Point mutations in a nanobody against an HNH endonuclease motif protein

The target was an HNH endonuclease signature motif containing protein, or possibly one domain of it. The site combined helical and loop residues, with a methionine and an isoleucine offering hydrophobic surface among many charged and polar side chains.

Target sequence: MSKKEIRQQFRNSVFKRDNFTCQVCHTQQPEELLDAHHITDRNEMPNGGYVAENGITVCKGSCHMKVEKFHISEGKEWEPNLHPDDLYKRIGSNKELAIQKSEAL

Starting nanobody (VHH): ELQLVESGGGLVQAGGSLTVSCAASGFTDDDYIEHWSRQAPGKERELVASIDEDGNTDYADTVKGRFTISRDNAKNTLYLQMNSLKPEDTAMYYCARYDYDDDGRVYWGQGTQVTVSG

A model of the two together, with the target as the first chain:
């Protein structure tokens, strides 16, 4: 399966699970206004972590920037309730499960 | 060839102002965050300000109200306007770019030194 197909399947699975609803602001959006955020960054996951158990639906722009704060601050800063542990809990997942699923890619 | 080149650092008196710049070249991704981080001697690097492709910004509490991040898309250049500078702002200032869609790779510049004398 190509990288483009893996990314598209990842996006489709994440958005469908979340009913196309941003998990930060709770607004439902058309797909083109949404991103599938990697809760644990690609470089820390087997095969890039393109599994729904590592993905969460966010609005493009402000909401996505808020959840990326943890990654761009090198794990030192995050918005209240937007730590990766909080995001995993919100989608009923955890890092261990996401790693296990990512290894099967 | 992907490059980030900072400039504009220098020595400034407390209470003064300075703008640092970061010229970006070779980047083609439309979904990204660019940011300024700083590292003082003996301290960990800390996020200062960030801006996304749509112009949404965020700031560290320690610089909020004093620093302004901005981007000139025509020049592909990131700016940090620093006002009301304090000795504790003394640090090496790095620009960086995080591309969402390309392996989450972070690209860093070489840094530009800002020194604030009391």
């Amino acid at each position: 399966m190509s990288k483009k197909e893996i990314r598209q399947q990842f996006r489709n699975s994440v958005f469908k699970r979340d009913n196309f609803t941003c998990q930060v602001c709770h607004t439902q959006q058309p797909e083109e206004l949404l991103d599938a955020h990697h809760i644990t960054d690609r470089n820390e996951m087997p095969n890039g972590g393109y599994v729904a158990e590592n993905g969460i639906t966010v609005c493009k722009g402000s909401c996505h920037m808020k959840v990326e704060k943890f990654h761009i601050s090198e794990g030192k800063e995050w918005e209240p309730n937007l730590h990766p542990d909080d995001l995993y809990k919100r989608i009923g997942s955890n890092k261990e499960l996401a790693i296990q699923k990512s290894e099967a890619l | 060839e992907l490059q980030l080149v900072e400039s504009g650092g220098g020595l400034v008196q407390a209470g003064g102002s300075l703008t640092v710049s970061c010229a970006a070249s070779g980047f083609t991704d439309d979904d990204y965050i660019e940011h300024w981080s700083r590292q003082a001697p003996g301290k960990e690097r800390e996020l200062v300000a960030s801006i996304d492709e749509d112009g949404n910004t965020d700031y560290a509490d320690t610089v909020k109200g004093r620093f302004t991040i901005s981007r000139d898309n025509a020049k592909n250049t990131l700016y940090l306007q620093m006002n009301s500078l304090k000795p504790e702002d003394t640090a090496m200032y790095y620009c960086a770019r995080y591309d969402y869609d390309d392996d989450g790779r972070v690209y860093w510049g070489q840094g530009t030194q800002v020194t604030v004398s009391g």

All structures and effects on binding described here were computed, not measured. Residues are numbered sequentially along each chain, without an antibody numbering scheme. Each round made one mutation in the best design so far and was compared with that design.

Round 1. Asp101Glu lengthened a CDR3 residue whose backbone hydrogen-bonded to target Arg7. Predicted affinity was far higher, and the mutation was carried forward. Glu101 lay against Arg7 and formed salt bridges with both it and target Arg42, despite sitting near target Asp35. The extra methylene probably brought the carboxylate within reach of the arginines. Contacts also shifted elsewhere, with binder His35 and Tyr98 gaining packing against target Ile72 and His71, respectively.

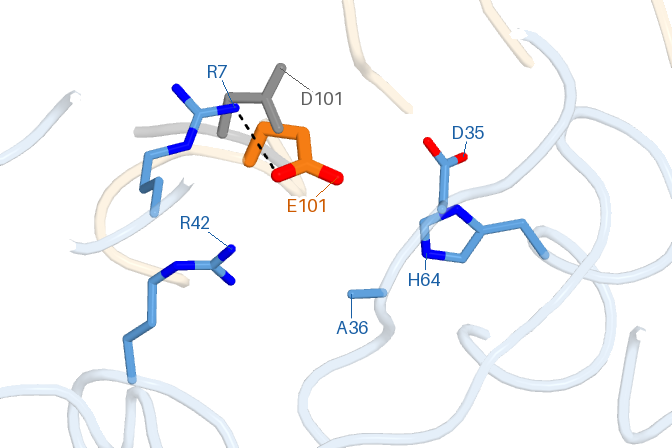
Asp101Glu is shown with the old side chain in gray, the new one in orange, and target Arg7, Asp35, Arg42 and His64 in blue. Only one of the repeated predictions is pictured each time, with dashes for its possible hydrogen bonds; some don't hold up in repeat predictions, and the text doesn't count them.

Round 2. Tyr98Asn replaced a CDR3 tyrosine that hydrogen-bonded to target Asp41, Glu68 and His71 and packed against all three, as well as Ile72. The variant ranked far worse. It had no reliable modelled pose, but a short amide presumably could not span the surface that the ring and hydroxyl had covered.

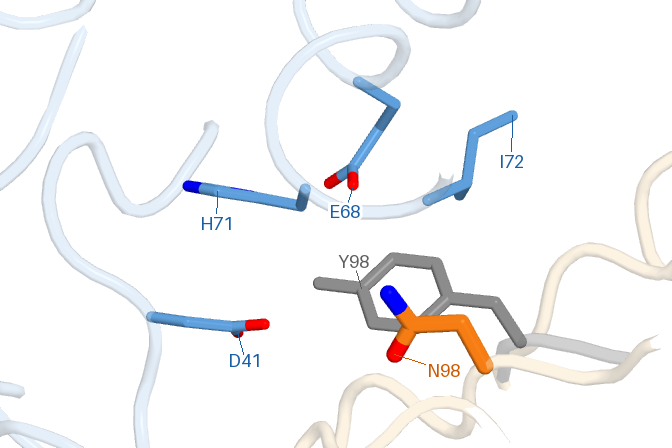
Tyr98Asn is shown with target Asp41, Glu68, His71 and Ile72.

Round 3. Ile33Lys changed a CDR1 residue nestled against target Met65, Glu68 and Ile72. This was predicted to destabilize the complex greatly, and the binder could not be placed with confidence. Partly burying a charge between two hydrophobic side chains probably cost more than nearby Glu68 could repay.

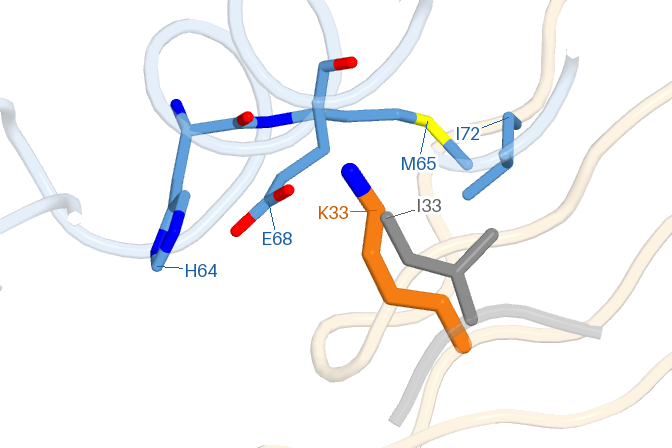
Ile33Lys is overlaid on the earlier pose beside target His64, Met65, Glu68 and Ile72.

Round 4. His35Met altered a CDR1 residue that touched target Ile72 and hydrogen-bonded to its backbone. The variant was predicted to bind more weakly. Methionine kept the packing but lost the hydrogen bond, and binder Leu47 and Trp108 also lost contacts. The imidazole's polar anchor seemed to supply something that hydrophobic contact alone did not.

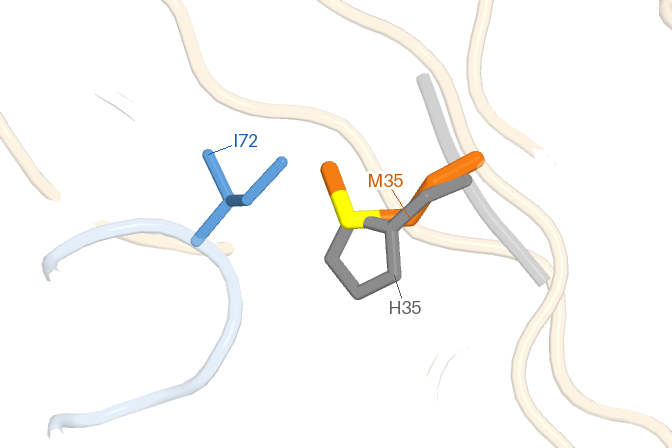
His35Met appears next to target Ile72.

Round 5. Tyr98Val put a branched aliphatic residue in place of the tyrosine contacting target Asp41, Glu68, His71 and Ile72. Predicted affinity was far lower. Valine only grazed Glu68 and Ile72, while binder Ile33 lost its packing on Ile72 and binder His35 lost its hydrogen bond there. This suggested that the tyrosine also helped to seat CDR1.

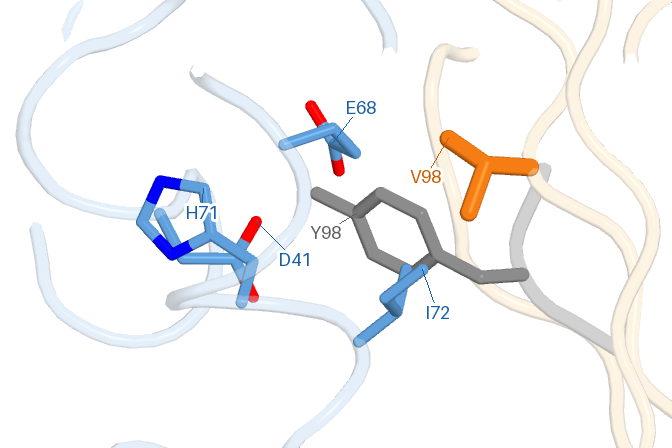
Tyr98Val is drawn among target Asp41, Glu68, His71 and Ile72.

Round 6. Ile33Tyr introduced an aromatic ring where isoleucine met target Met65, Glu68 and Ile72. It ranked worse. The tyrosine kept contact with Met65 and Glu68 and added a hydrogen bond to the Met65 backbone, but no longer packed against Ile72. A compact aliphatic side chain apparently fitted this patch better.

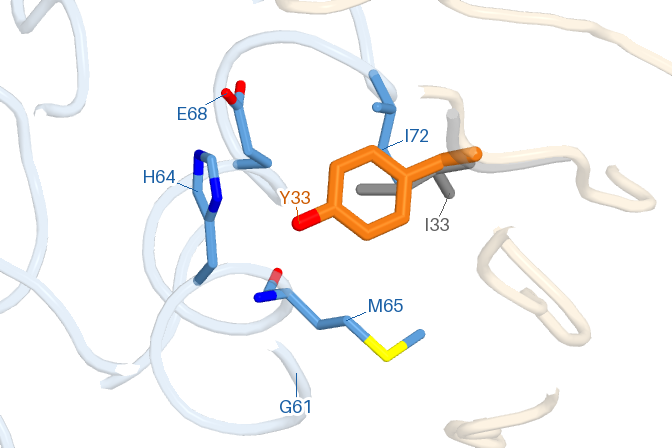
Ile33Tyr is shown with target Gly61, His64, Met65, Glu68 and Ile72.

Round 7. Tyr98Arg placed a positive charge where the tyrosine touched target Asp41, Glu68, His71 and Ile72. The complex was predicted to be much less stable, and no dependable pose emerged. Even with two acidic partners nearby, a flexible arginine probably could not reproduce the fit of the rigid ring.

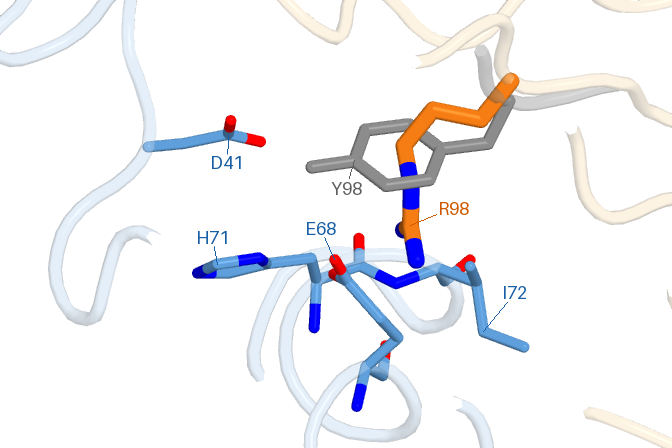
Tyr98Arg is overlaid on the earlier pose with target Asp41, Glu68, His71 and Ile72.

Round 8. Gly104Ser added a small side chain to a CDR3 position that lightly brushed target Asp41 and Asn43. Predicted affinity was lower. Serine hydrogen-bonded to target Asp41 and Arg42 and packed against the latter, so the contacts did not explain the loss. The loop may have needed a backbone conformation that glycine adopts more easily.

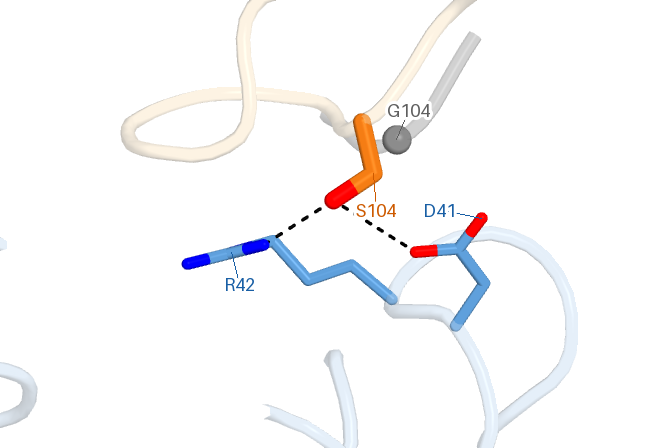
Gly104Ser appears beside target Asp41 and Arg42.

Round 9. Ser50Ile enlarged a CDR2 residue in marginal contact with target Met65 and Ile72. This variant ranked far worse. Isoleucine packed against target Met65 and Lys69, and new salt bridges appeared elsewhere. However, binder His35 lost its hydrogen bond to target Ile72, and binder Leu47 came away from target Lys69 and Glu77. The branched bulk may have pushed these neighbors out of position.

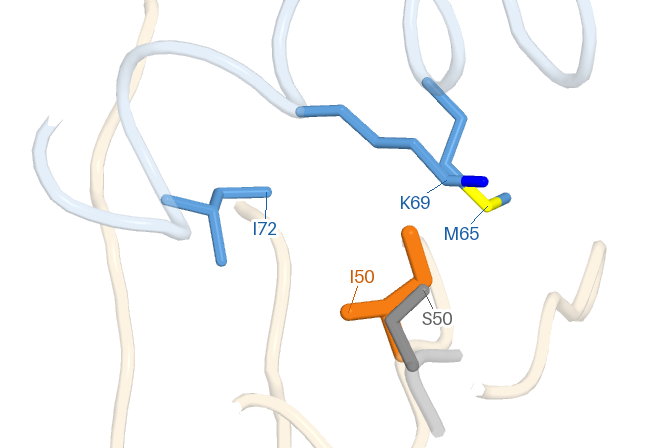
Ser50Ile is drawn with target Met65, Lys69 and Ile72.

Round 10. Gly104Lys put a long, charged side chain on the CDR3 position skimming target Asp41 and Asn43. Binding was predicted to be weaker. Lysine found no lasting partner, binder Arg105 came close to the like-charged target Arg42, and CDR1 loosened its hold on target Ile72. As with serine, losing glycine's backbone freedom was a plausible cause.

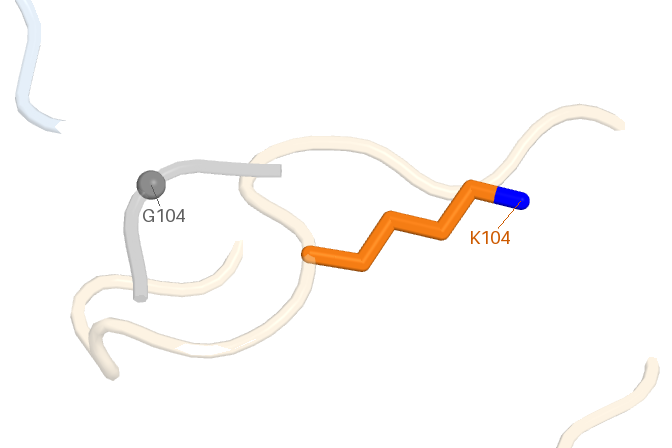
Gly104Lys is shown with the old binder overlaid on the new pose and no target residue near enough to draw.

Round 11. Ile51Pro changed a CDR2 residue that made only glancing contact with target Met65. Predicted affinity fell sharply, and the binding pose was uncertain. Proline restricts the backbone and removes an amide hydrogen, so it probably disturbed the strand supporting CDR2.

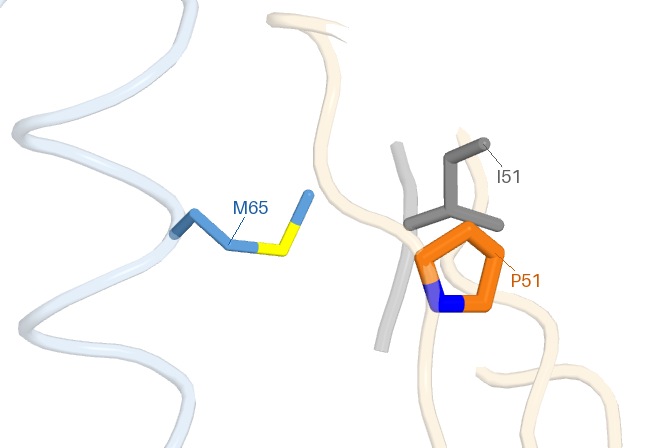
Ile51Pro appears near target Met65.

Round 12. Asp52Glu extended a CDR2 residue resting against target Met65. It ranked far worse, with no trustworthy pose to inspect. Because the charge was unchanged, the added length was the likely problem, although the same substitution had been favorable at binder position 101.

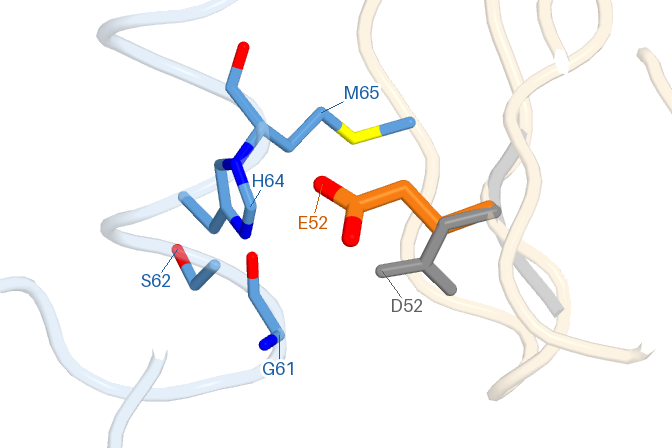
Asp52Glu is overlaid on the earlier pose beside target Gly61, Ser62, His64 and Met65.

Round 13. Asp103Thr removed a charge from a CDR3 position that only skirted target Arg42 and Asn43. The mutation was predicted to stabilize the complex and was kept alongside Glu101. Threonine made equally light contact, but the backbone of binder Gly104 gained a hydrogen bond to target Asn43. The benefit may therefore have come from how the loop settled.

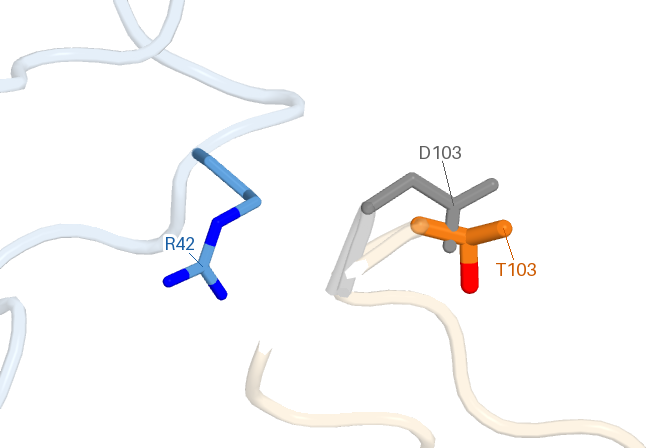
Asp103Thr is shown beside target Arg42.

Round 14. Ser50Asn placed an amide at the CDR2 position grazing target Met65 and Ile72. Predicted affinity was essentially unchanged, so serine stayed. Asparagine packed against both residues, while binder Asp58 lost its salt bridge to target Lys69, and the two effects may have cancelled. A modest polar side chain seemed easier to accommodate here than isoleucine.

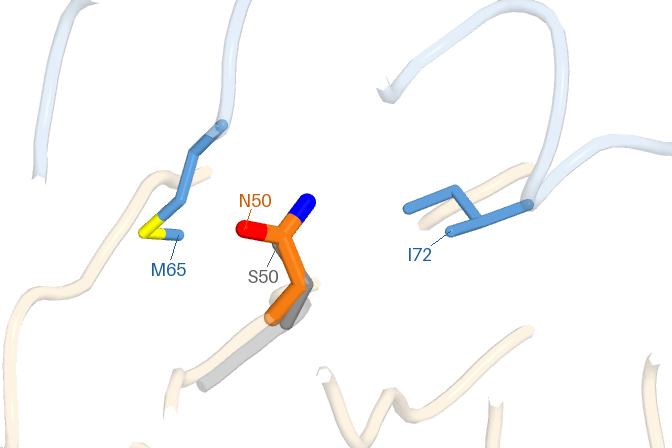
Ser50Asn is drawn with target Met65 and Ile72.

Round 15. Asp102Gly removed a CDR3 side chain that formed a salt bridge with target Lys3. The variant was predicted to bind more tightly and became the best design so far. Glycine gave up the bridge and merely brushed target Arg42, so contacts did not account for the gain. An exposed ion pair is often worth little, and glycine may have eased strain in the loop.

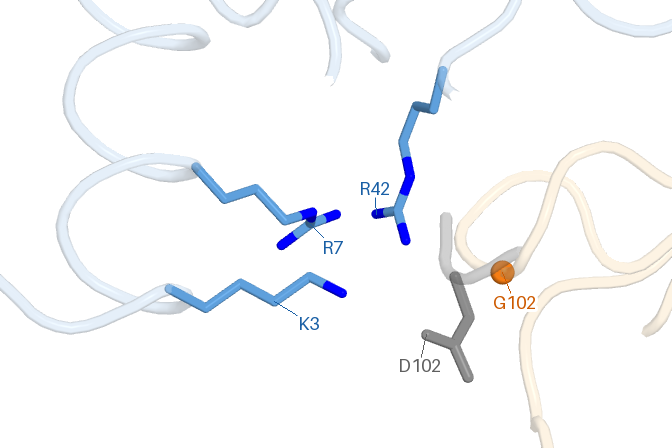
Asp102Gly appears with target Lys3, Arg7 and Arg42.

Round 16. Asp52Glu was tried again, now with Gly102 and Thr103 in the binder and the aspartate still against target Met65. Once more it ranked far worse. Glutamate traded that packing for a hydrogen bond to target His64 and approached the negative charge of target Asp35. Binder framework residues Glu44 and Leu47 also lost contacts. The longer reach probably brought both repulsion and a poorer fit.

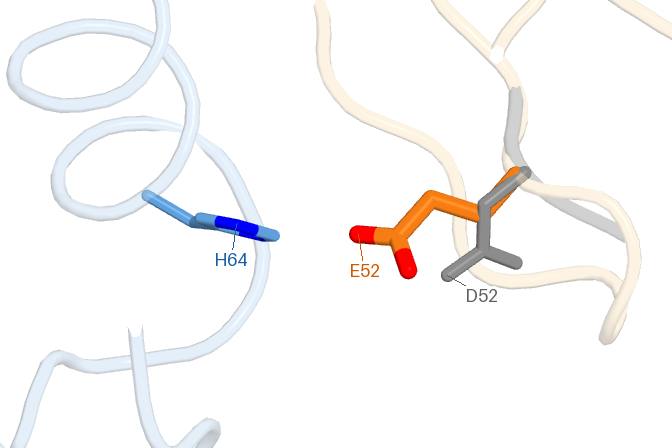
Asp52Glu is shown near target His64, with the old binder overlaid on the new pose.

Round 17. Asp52Thr swapped the same aspartate, lying against target Met65, for a neutral, branched residue. Predicted affinity was lower, and aspartate was retained. Threonine still touched Met65, binder Tyr98 and Tyr100 gained packing against target Glu68, and binder Val106 lost contact with target Glu74. These mixed changes gave no clear explanation, though aspartate's particular shape and charge may have suited CDR2.

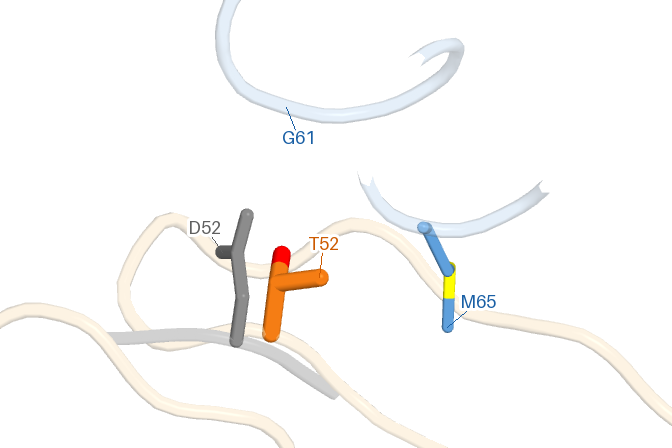
Asp52Thr is drawn beside target Gly61 and Met65.

The best design overall was Asp101Glu/Asp102Gly/Asp103Thr, which ranked far better than the start and had a confidently predicted interface.

Final sequence: ELQLVESGGGLVQAGGSLTVSCAASGFTDDDYIEHWSRQAPGKERELVASIDEDGNTDYADTVKGRFTISRDNAKNTLYLQMNSLKPEDTAMYYCARYDYEGTGRVYWGQGTQVTVSG

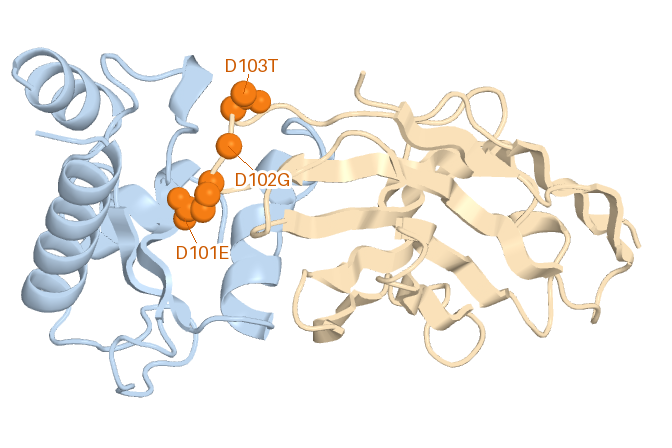
The final complex is shown with the target in pale blue, the binder in pale orange and the side chains that differ from the start as orange spheres.

For this target, the predictions favored a binder that fitted closely around target Met65 and Ile72. On the binder, that meant a compact aliphatic Ile33, a hydrogen-bonding His35, and Tyr98 combining ring packing with hydrogen bonds to target Asp41 and His71. Binder Leu47, Val106 and Trp108 extended the contact surface but were never varied. In CDR3, the preference was for an acid at 101 long enough to pair with target Arg7, followed by small, neutral Gly102, Thr103 and Gly104. CDR2 did best with a small polar residue at 50 and aspartate at 52.

The binder changes to avoid, by these predictions, were removing the ring at 98, lysine or tyrosine at 33, methionine at 35, branched bulk at 50, proline at 51, glutamate or threonine at 52, and serine or lysine at 104. New contacts alone were a poor guide, since several variants gained them and still ranked worse.